# Design review of an antibody Fv against an ASCH domain-containing protein

A lone tryptophan marked the site on this ASCH domain-containing protein. It lay on a strand, in a hydrophobic patch shared with a leucine, a tyrosine and a loop proline, among several lysines and arginines.

Target sequence: MKVLNLIIKQKYFDAILAGRKVQEFREVRPTTIKKLLQLDADGFEVEDEHGNAQPIKYDAIQFYVGYNKDRDSALVEVLGAHCEVFVDADGNPITYEYGKDKGGNPLEWWAEQVVYDLGKVLSHNIRDKSKTI

Starting design: VH: QVQLVQSGAEVKKPGSSVKVSCKASGDSFSDYVYSWVRQAPGQGLEWMGGIFPFFDIMNYAPKFQDTVTITADKSTNTVYMEMRSLRSEDTAVYYCASAGDEDDVYLGLDPWGQGTLVTVSS VL: QSALTQPASVSGSPGQSITISCTGTSSDVGSLDYVSWYQQHPGKAPKLMIFDVDERPSGVSNRFSGSKSGNTASLTISGLQVEDEADYYCSSATPTILYHVFGGGTKLTVL

Predicted complex (target, then binder):
Amino acid sequence: MKVLNLIIKQKYFDAILAGRKVQEFREVRPTTIKKLLQLDADGFEVEDEHGNAQPIKYDAIQFYVGYNKDRDSALVEVLGAHCEVFVDADGNPITYEYGKDKGGNPLEWWAEQVVYDLGKVLSHNIRDKSKTI
Amino acid sequence: QVQLVQSGAEVKKPGSSVKVSCKASGDSFSDYVYSWVRQAPGQGLEWMGGIFPFFDIMNYAPKFQDTVTITADKSTNTVYMEMRSLRSEDTAVYYCASAGDEDDVYLGLDPWGQGTLVTVSS
Amino acid sequence: QSALTQPASVSGSPGQSITISCTGTSSDVGSLDYVSWYQQHPGKAPKLMIFDVDERPSGVSNRFSGSKSGNTASLTISGLQVEDEADYYCSSATPTILYHVFGGGTKLTVL
């Protein structure tokens, strides 16, 4: 079973456990692309025959609320995933600049996100809030 | 957790250059953004620039863009900061620090190297 | 001009709560979603205390908390202790362009 580990805010974690949040959205950035999208050996996005970027196939997401040892966590089934490119009113891809190449030229990136369709909560570990830390 | 170990202190003359190294421990070197931050004696922290080794992407604060070059060597898990045309006001402790990026949550700079004192005097 | 403004110093007595502010310039208004706070004792490297406005790294006391309102981020230290005496820096990151900026720093004195 292939699992993606994600940090999430308590508000959204609670919504997932309650069944109110059934999709998770993750922005694709140069620093996060390796864990979200399939890349070829040269670091370019693997695309299907229609030019759509292909998410890495995960069976589940392990959500953690924050970074403390006793943090709330939940393992949630992934039913599917797809990549979306943000477009402006005219249908043109929205872009942004991230860093520069060795020659000092600004690097331009498409604004993208991966959408995960969430299924069952497979397990969870909820911190005992009766204890004070 | 990555540990960052920097090269030793240096004494330089005005007009020369210095190259400080920052060696990262562990696997996953290319997965982190590395920043250089300096602190002149009695002064605050000043971000100089950073590098993301996986794509060899870098950026600099405008003040340092013409005199600083940041590079990474994936084979040795080492980030370098080279500053040219040194002046006495460049006397400072130079820190490297790293951060991961957790999607919509940007982790702060953690950990930090121990710092490298560069003294520029005639 | 610095993009982030902090008071030069603050003071408090043991057991009190204090707050250190970090105000963005007009160019940073509403962009303080990635604010971090660092503690630095003399002769030591900075230590991350808060990131992403209000998240604490593992090992940081829950006496330290962060918040943001409008164009101002705040670090609050409750139950002030003598060892909290240090310099504190806010920082804003702009991950979409690989950029950081620090505030000028605040010296906390514990009386």

All structures were predicted, and each effect came from comparing modelled interfaces, so nothing here was measured. Numbering is sequential along each chain. Binder residues carry VH or VL, and unprefixed residues belong to the target.

In the starting design, CDR-H2 covered the hydrophobic patch with VH Phe52, Phe55 and Ile57, while VH Met58 formed a backbone hydrogen bond with Lys100. Aspartates in CDR-H3 paired with Arg26, Arg29 and Lys35, and acidic residues in CDR-L2 paired with Lys9. Each mutant was made from, and compared with, the best design so far, called the reference.

1. With VH I57Y, N59A and D104L, the mutant ranked far worse than the starting design. In CDR-H2, VH Ile57 had rested against Tyr98, Gly99, Leu107 and Trp109, while VH Asn59 only grazed the target. VH Asp104 in CDR-H3 had formed a salt bridge with Arg29. No reliable pose emerged, so crowding by the tyrosine and loss of the charge pair were only possible explanations.

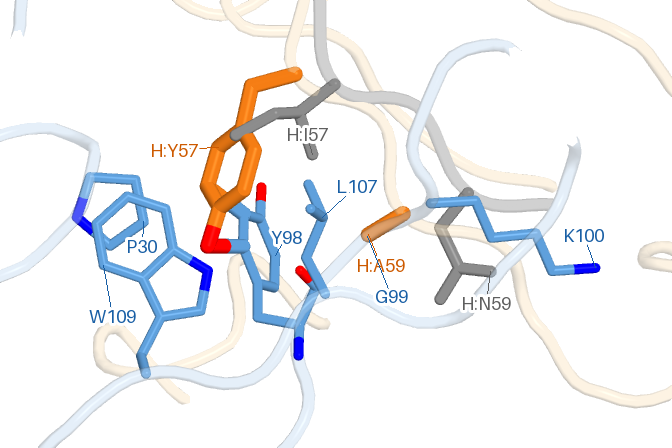
VH I57Y and N59A beside Tyr98, Gly99, Lys100, Leu107 and Trp109, with old side chains gray, new ones orange and target residues blue. In every panel, a dashed line is a polar contact in that particular model; the discussion ignores those that don't recur across predictions.

2. Predicted affinity decreased sharply with VH I57F, VH D103Y and VL D54R. The changes put a ring at VH 57, removed the CDR-H3 acid that paired with Arg26 and Lys35, and reversed a CDR-L2 charge facing Lys9. Any of these could have hurt, and the model could not place the binder with confidence.

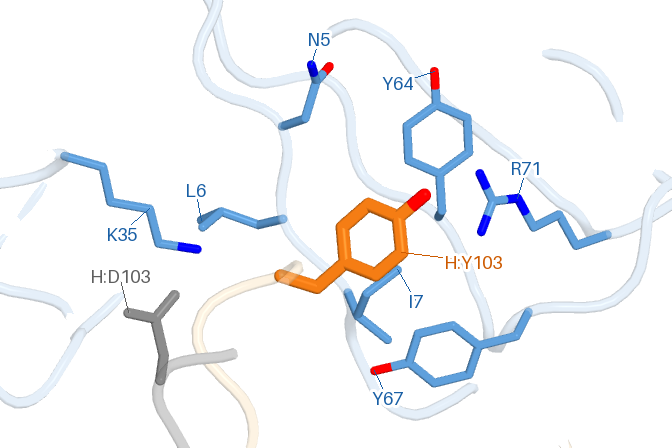
VH D103Y laid onto the reference pose, near Leu6, Lys35, Tyr64 and Tyr67.

3. VH V105P with VL T96I scored about level with the reference. In CDR-H3, the proline gave up the valine's faint contact with Tyr67. In CDR-L3, the isoleucine settled against Tyr96, which the threonine had only brushed. The added hydrophobic contact brought no net gain, and neither change was kept.

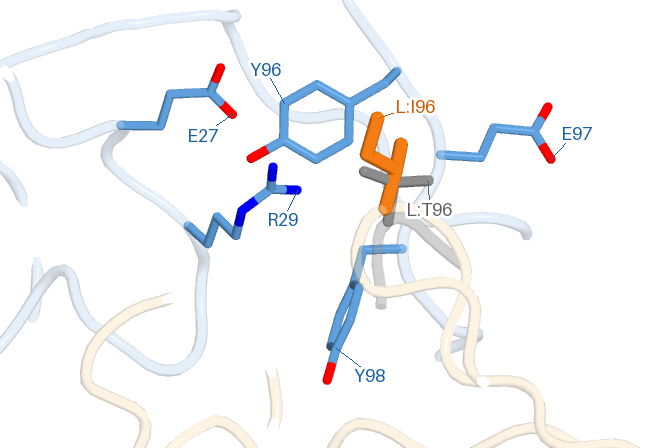
VL T96I beside Tyr96, Glu97 and Tyr98.

4. The ranking hardly moved with VH M58I, VH D103E and VL T96S. VH Ile58 retained the hydrogen bond to Lys100, as a backbone interaction would allow. The longer VH Glu103 still paired with Arg26 and reached Leu6, but lost Lys35 and Arg29. VL Ser96 remained marginal, and the salt bridge from VH Asp56 to Lys102 disappeared. The reference stood.

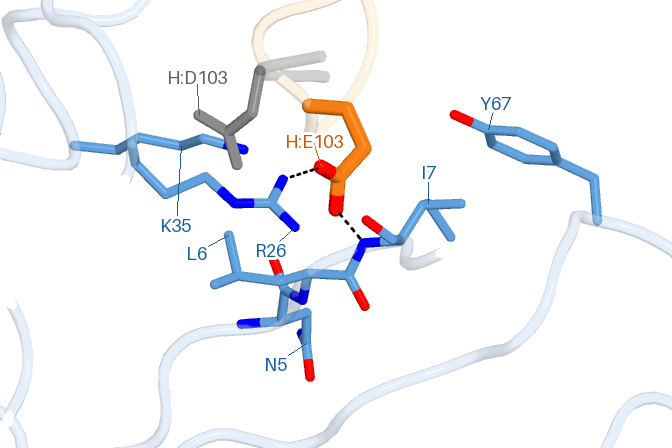
VH D103E near Leu6, Arg26 and Lys35, with the old binder laid onto the new pose.

5. The calculation favored VH Y106W, VL T96I and VL H100W, which together formed the new reference. VL Ile96 again lay against Tyr96. VH Trp106 in CDR-H3 skimmed Thr31 and Tyr98, where the tyrosine had made no lasting contact, and VL 100 in CDR-L3 had no stable target contact before or after. Since VL T96I had not lifted mutant 3, the tryptophans may have helped by supporting the loops, though the contacts did not show this.

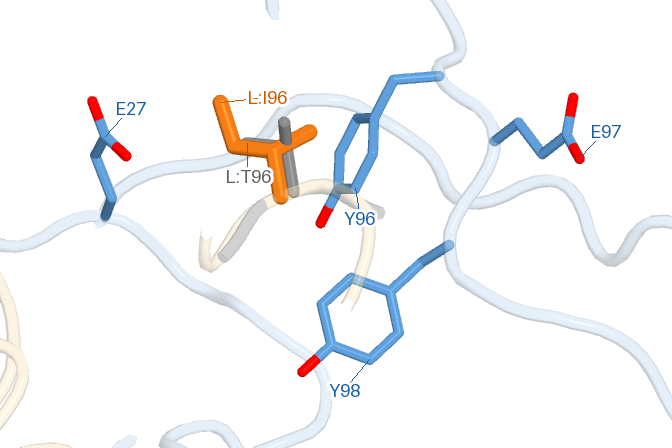
VL T96I with Glu27, Tyr96, Glu97 and Tyr98.

6. Combining VH V105P with VL P95K gave a mutant that scored below the reference. VL Pro95 in CDR-L3 had lightly touched Tyr98, whereas the lysine lay against Arg29, probably at an electrostatic cost. VH Pro105 traded faint contacts with Arg29 and Tyr67 for equally faint ones with Thr31 and Thr32, and VH Asp101 lost its hydrogen bond to Thr31.

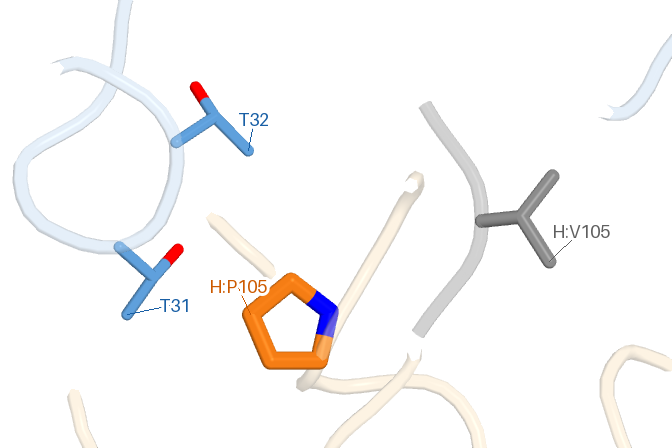
VH V105P near Thr31 and Thr32, with the old binder laid onto the new pose.

7. Predicted affinity increased with VH G100L, VH V105P and VL P95K, and all three were carried forward. Only VH G100L separated this mutant from the previous one, so it made the difference in this background, despite having no stable target contact. Replacing a flexible glycine may have reshaped CDR-H3. VH Pro105 now sat on Thr31, and VL Lys95 found an opposite charge in Glu27. VH Asp103 gave up Arg26 but gained a backbone hydrogen bond to Thr31 and packing against Thr32 and Lys35, while VH Asp101 left Thr31.

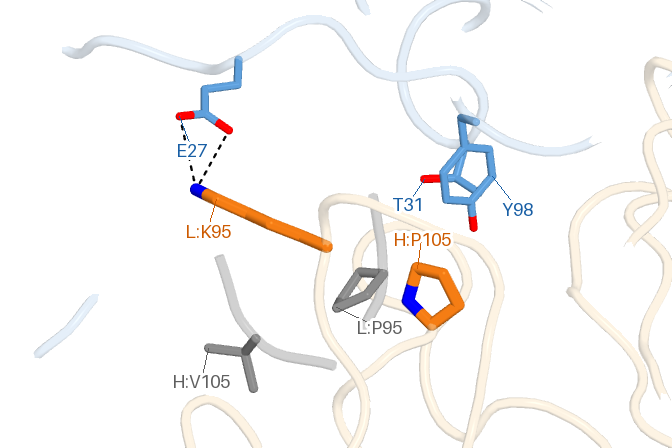
VH V105P and VL P95K with Glu27, Thr31 and Tyr98, the old binder laid onto the new pose.

8. VH F54Y, E102L and P105E made the design less likely to bind, by the model. VH Tyr54 in CDR-H2 kept the contact with Lys34 and added Leu39. In CDR-H3, VH Leu102 made a backbone hydrogen bond to Lys35, VH Glu105 left Thr31 to pair with Lys9, and VH Asp101 regained Arg29 and Thr31. However, VH Asp103 lost its hydrogen bond to Thr31 and its packing against Thr32 and Lys35, which may have outweighed those gains.

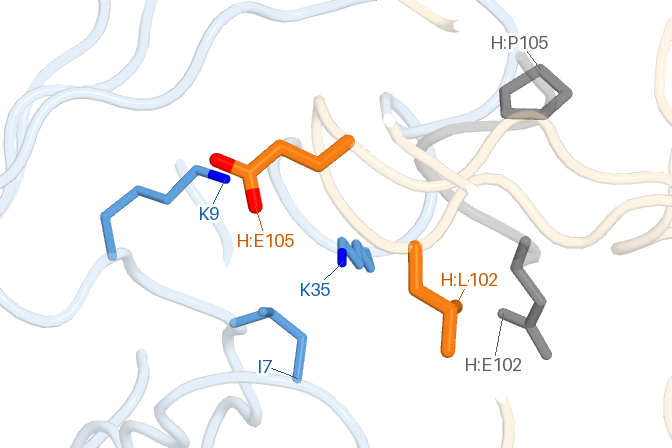
VH P105E and E102L near Ile7, Lys9 and Lys35, with the old binder laid onto the new pose.

9. The set VH F54I, VH D101I and VL L98Y was strongly disfavored by the calculation. In the reference, VH Phe54 lay along Lys34, VL Leu98 in CDR-L3 rested on Tyr98, and VH Asp101 merely grazed Tyr67. Reshaping two hydrophobic contacts and removing an acid near a basic surface could each have cost something, but there was no dependable pose to examine.

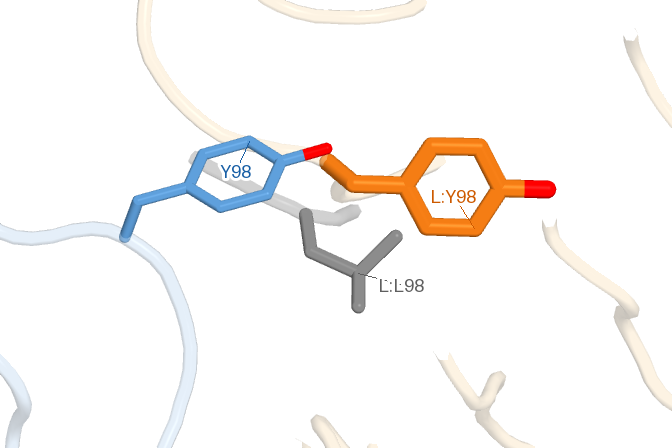
VL L98Y laid onto the reference pose beside Tyr98.

10. A mutant carrying VH F52M, F54Y and D56R, all in CDR-H2, scored far below the reference. The methionine preserved contact with Pro30 and Thr31, and the tyrosine with Lys34. VH Arg56 lost the aspartate's salt bridge to Lys102, VH Met58 came away from Asp101 and Lys102, and framework residue VH Gln65 lost its hydrogen bond to Lys100. Mutant 4 had tolerated losing that salt bridge, so repulsion between the arginine and the lysines seemed a likelier contributor.

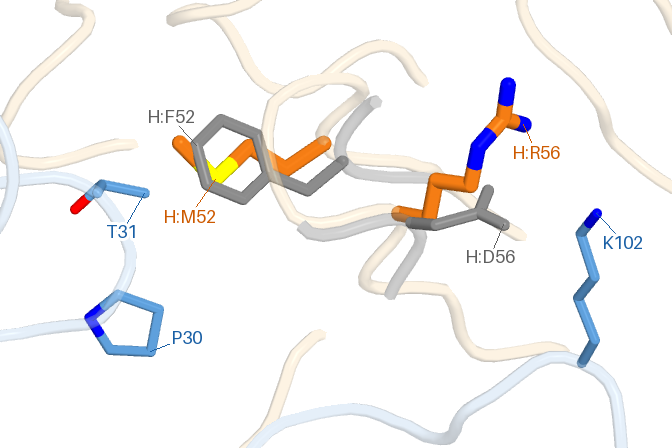
VH F52M and D56R with Pro30, Thr31 and Lys102.

11. VH W106Y, a return to the original tyrosine, together with VL I97P ranked better and became the reference. The smaller ring eased off Arg29, and the CDR-L3 proline kept only a faint contact with Glu97, where the isoleucine had also brushed Tyr98. Elsewhere, VH Glu102 gained a salt bridge to Lys35. That pair or a stiffer CDR-L3 may have helped, but neither change could be credited alone.

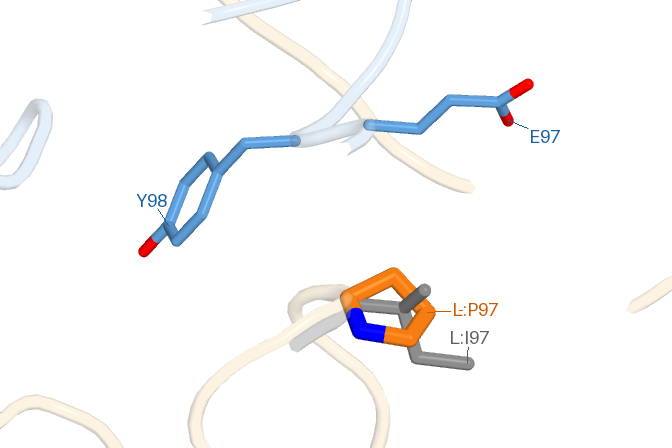
VL I97P beside Glu97 and Tyr98.

12. VH D56W and VL L98R brought a large decrease in predicted affinity. The tryptophan touched Lys102 but could not form a salt bridge, and the arginine lost the leucine's hold on Tyr98. VH Phe55 separated from Trp109, and VH Met58 from Asp101 and Lys102. New contacts from VH Asn59 to Gly99 and VH Tyr106 to Tyr98 apparently did not make up for the loosened hydrophobic patch.

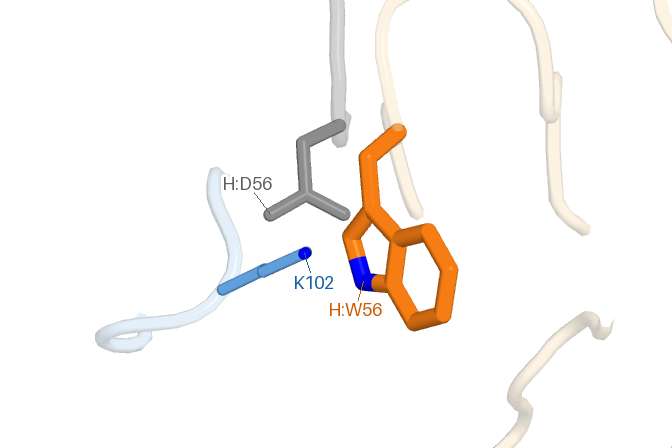
VH D56W beside Lys102.

13. With VH D56N, VL F51I and VL I96V, the mutant was about as likely to bind as the reference, by the model, and was not kept. Framework residue VL Ile51 still met Tyr67, and VL Val96 reached Tyr96 and Tyr98, where the isoleucine had by then lost contact. VH Asn56 gave up the Lys102 salt bridge, and VH Met58 again left Asp101 and Lys102. Unless the gains masked them, those losses alone seemed too mild to explain mutants 10 and 12.

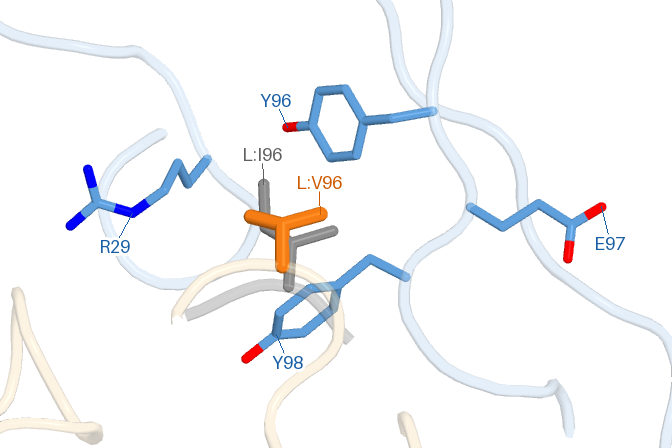
VL I96V with Arg29, Tyr96, Glu97 and Tyr98.

14. The calculation heavily disfavored VH F52I with VH D104L. The changes removed the ring that covered Pro30 and Thr31 and the acid that paired with Arg29, and no trustworthy pose remained. As in mutant 1, VH D104L accompanied a collapse, which suggested that Arg29 needed its partner, although the change was never tested alone.

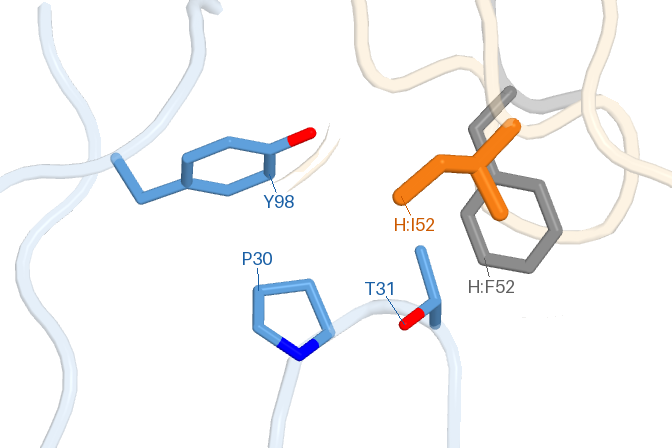
VH F52I with Pro30, Thr31 and Tyr98.

15. VH F54Y, VH P105E and VL K95P together ranked far worse. VH Tyr54 stayed on Lys34, and VL 95 had no stable target contact before or after. Much as in mutant 8, VH Glu105 turned to Lys9, here also hydrogen bonding to Tyr67, and VH Asp101 regained Arg29 and Thr31 while VH Asp103 lost Thr31 and Thr32. The repetition suggested that the proline held CDR-H3 in a more favorable arrangement.

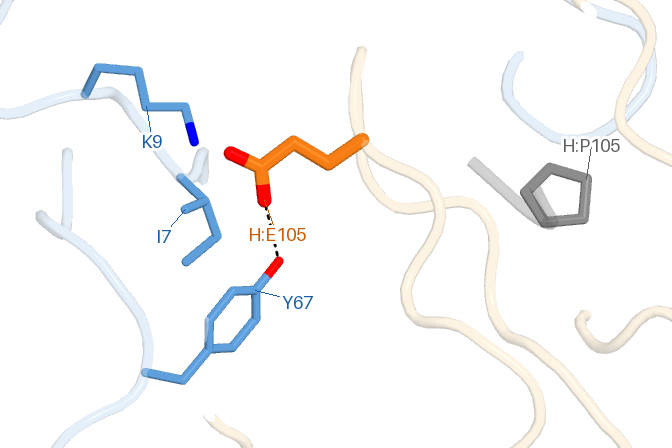
VH P105E near Ile7, Lys9 and Tyr67, with the old binder laid onto the new pose.

16. By the model, binding was much less likely with VH F54Y, VH I57Q and VL L98I. VH Tyr54 and VL Ile98 kept their respective partners, Lys34 and Tyr98. VH Gln57, however, only skimmed Tyr98, Gly99 and Leu107 and no longer reached Pro30 or Trp109. The pose shifted, and VH Met58 left Asp101 and Lys102. A polar amide probably suited this hydrophobic patch poorly.

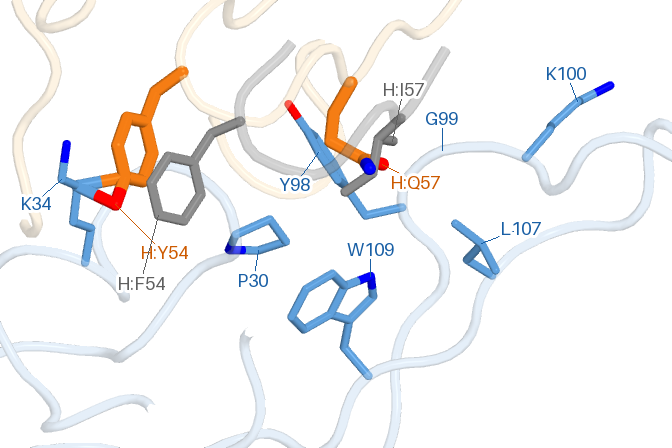
VH I57Q and F54Y with Pro30, Lys34, Tyr98, Leu107 and Trp109.

The best design overall was mutant 11, which ranked far better than the start and had a confidently predicted interface. It carried VH G100L and V105P, and VL P95K, T96I, I97P and H100W.

Final design: VH: QVQLVQSGAEVKKPGSSVKVSCKASGDSFSDYVYSWVRQAPGQGLEWMGGIFPFFDIMNYAPKFQDTVTITADKSTNTVYMEMRSLRSEDTAVYYCASALDEDDPYLGLDPWGQGTLVTVSS VL: QSALTQPASVSGSPGQSITISCTGTSSDVGSLDYVSWYQQHPGKAPKLMIFDVDERPSGVSNRFSGSKSGNTASLTISGLQVEDEADYYCSSATKIPLYWVFGGGTKLTVL

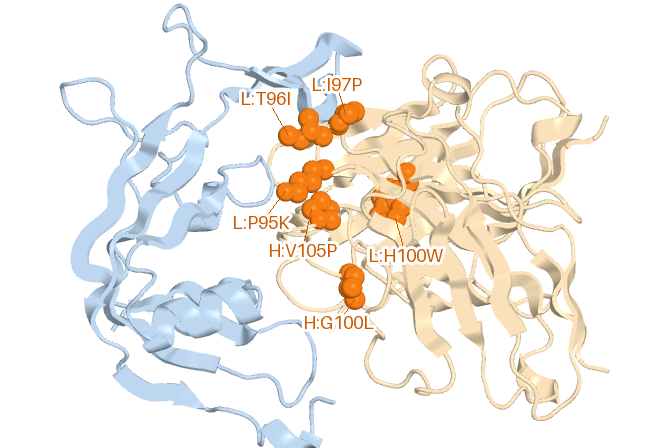
The whole final complex, with the target pale blue, the binder pale orange and side chains that differ from the start as orange spheres.

The predictions favored a hydrophobic CDR-H2. VH Ile57 fitted among Pro30, Tyr98, Gly99, Leu107 and Trp109, with VH Phe55 on Pro30, Ile33 and Trp109, VH Phe52 on Pro30 and Thr31, and VH Phe54 on Lys34. VH 58 supplied a backbone hydrogen bond to Lys100 with either methionine or isoleucine. VL Leu98 covered Tyr98, while VH Leu107 and a hydrophobic residue at VL 51 covered Tyr67.

Around that core, the calculation favored acids facing the target's basic residues: VH Asp104 at Arg29, VH Glu102 and Asp103 at Lys35, and VH Asp31 at Lys34. At VH 56, near Lys102, it accepted aspartate or the similarly sized asparagine. The gains came from changes in the two CDR3 loops, probably through loop shape, most clearly when VH Leu100 accompanied VH Pro105 and VL Lys95.

The predictions went against mutants with an aromatic or polar residue at VH 57, a bulky or positive one at VH 56, leucine at VH 104 or glutamate at VH 105. They also went against every mutant that replaced VH Phe52, VH Phe54 or VL Leu98. Each of these changes came with others, so their individual costs remained uncertain.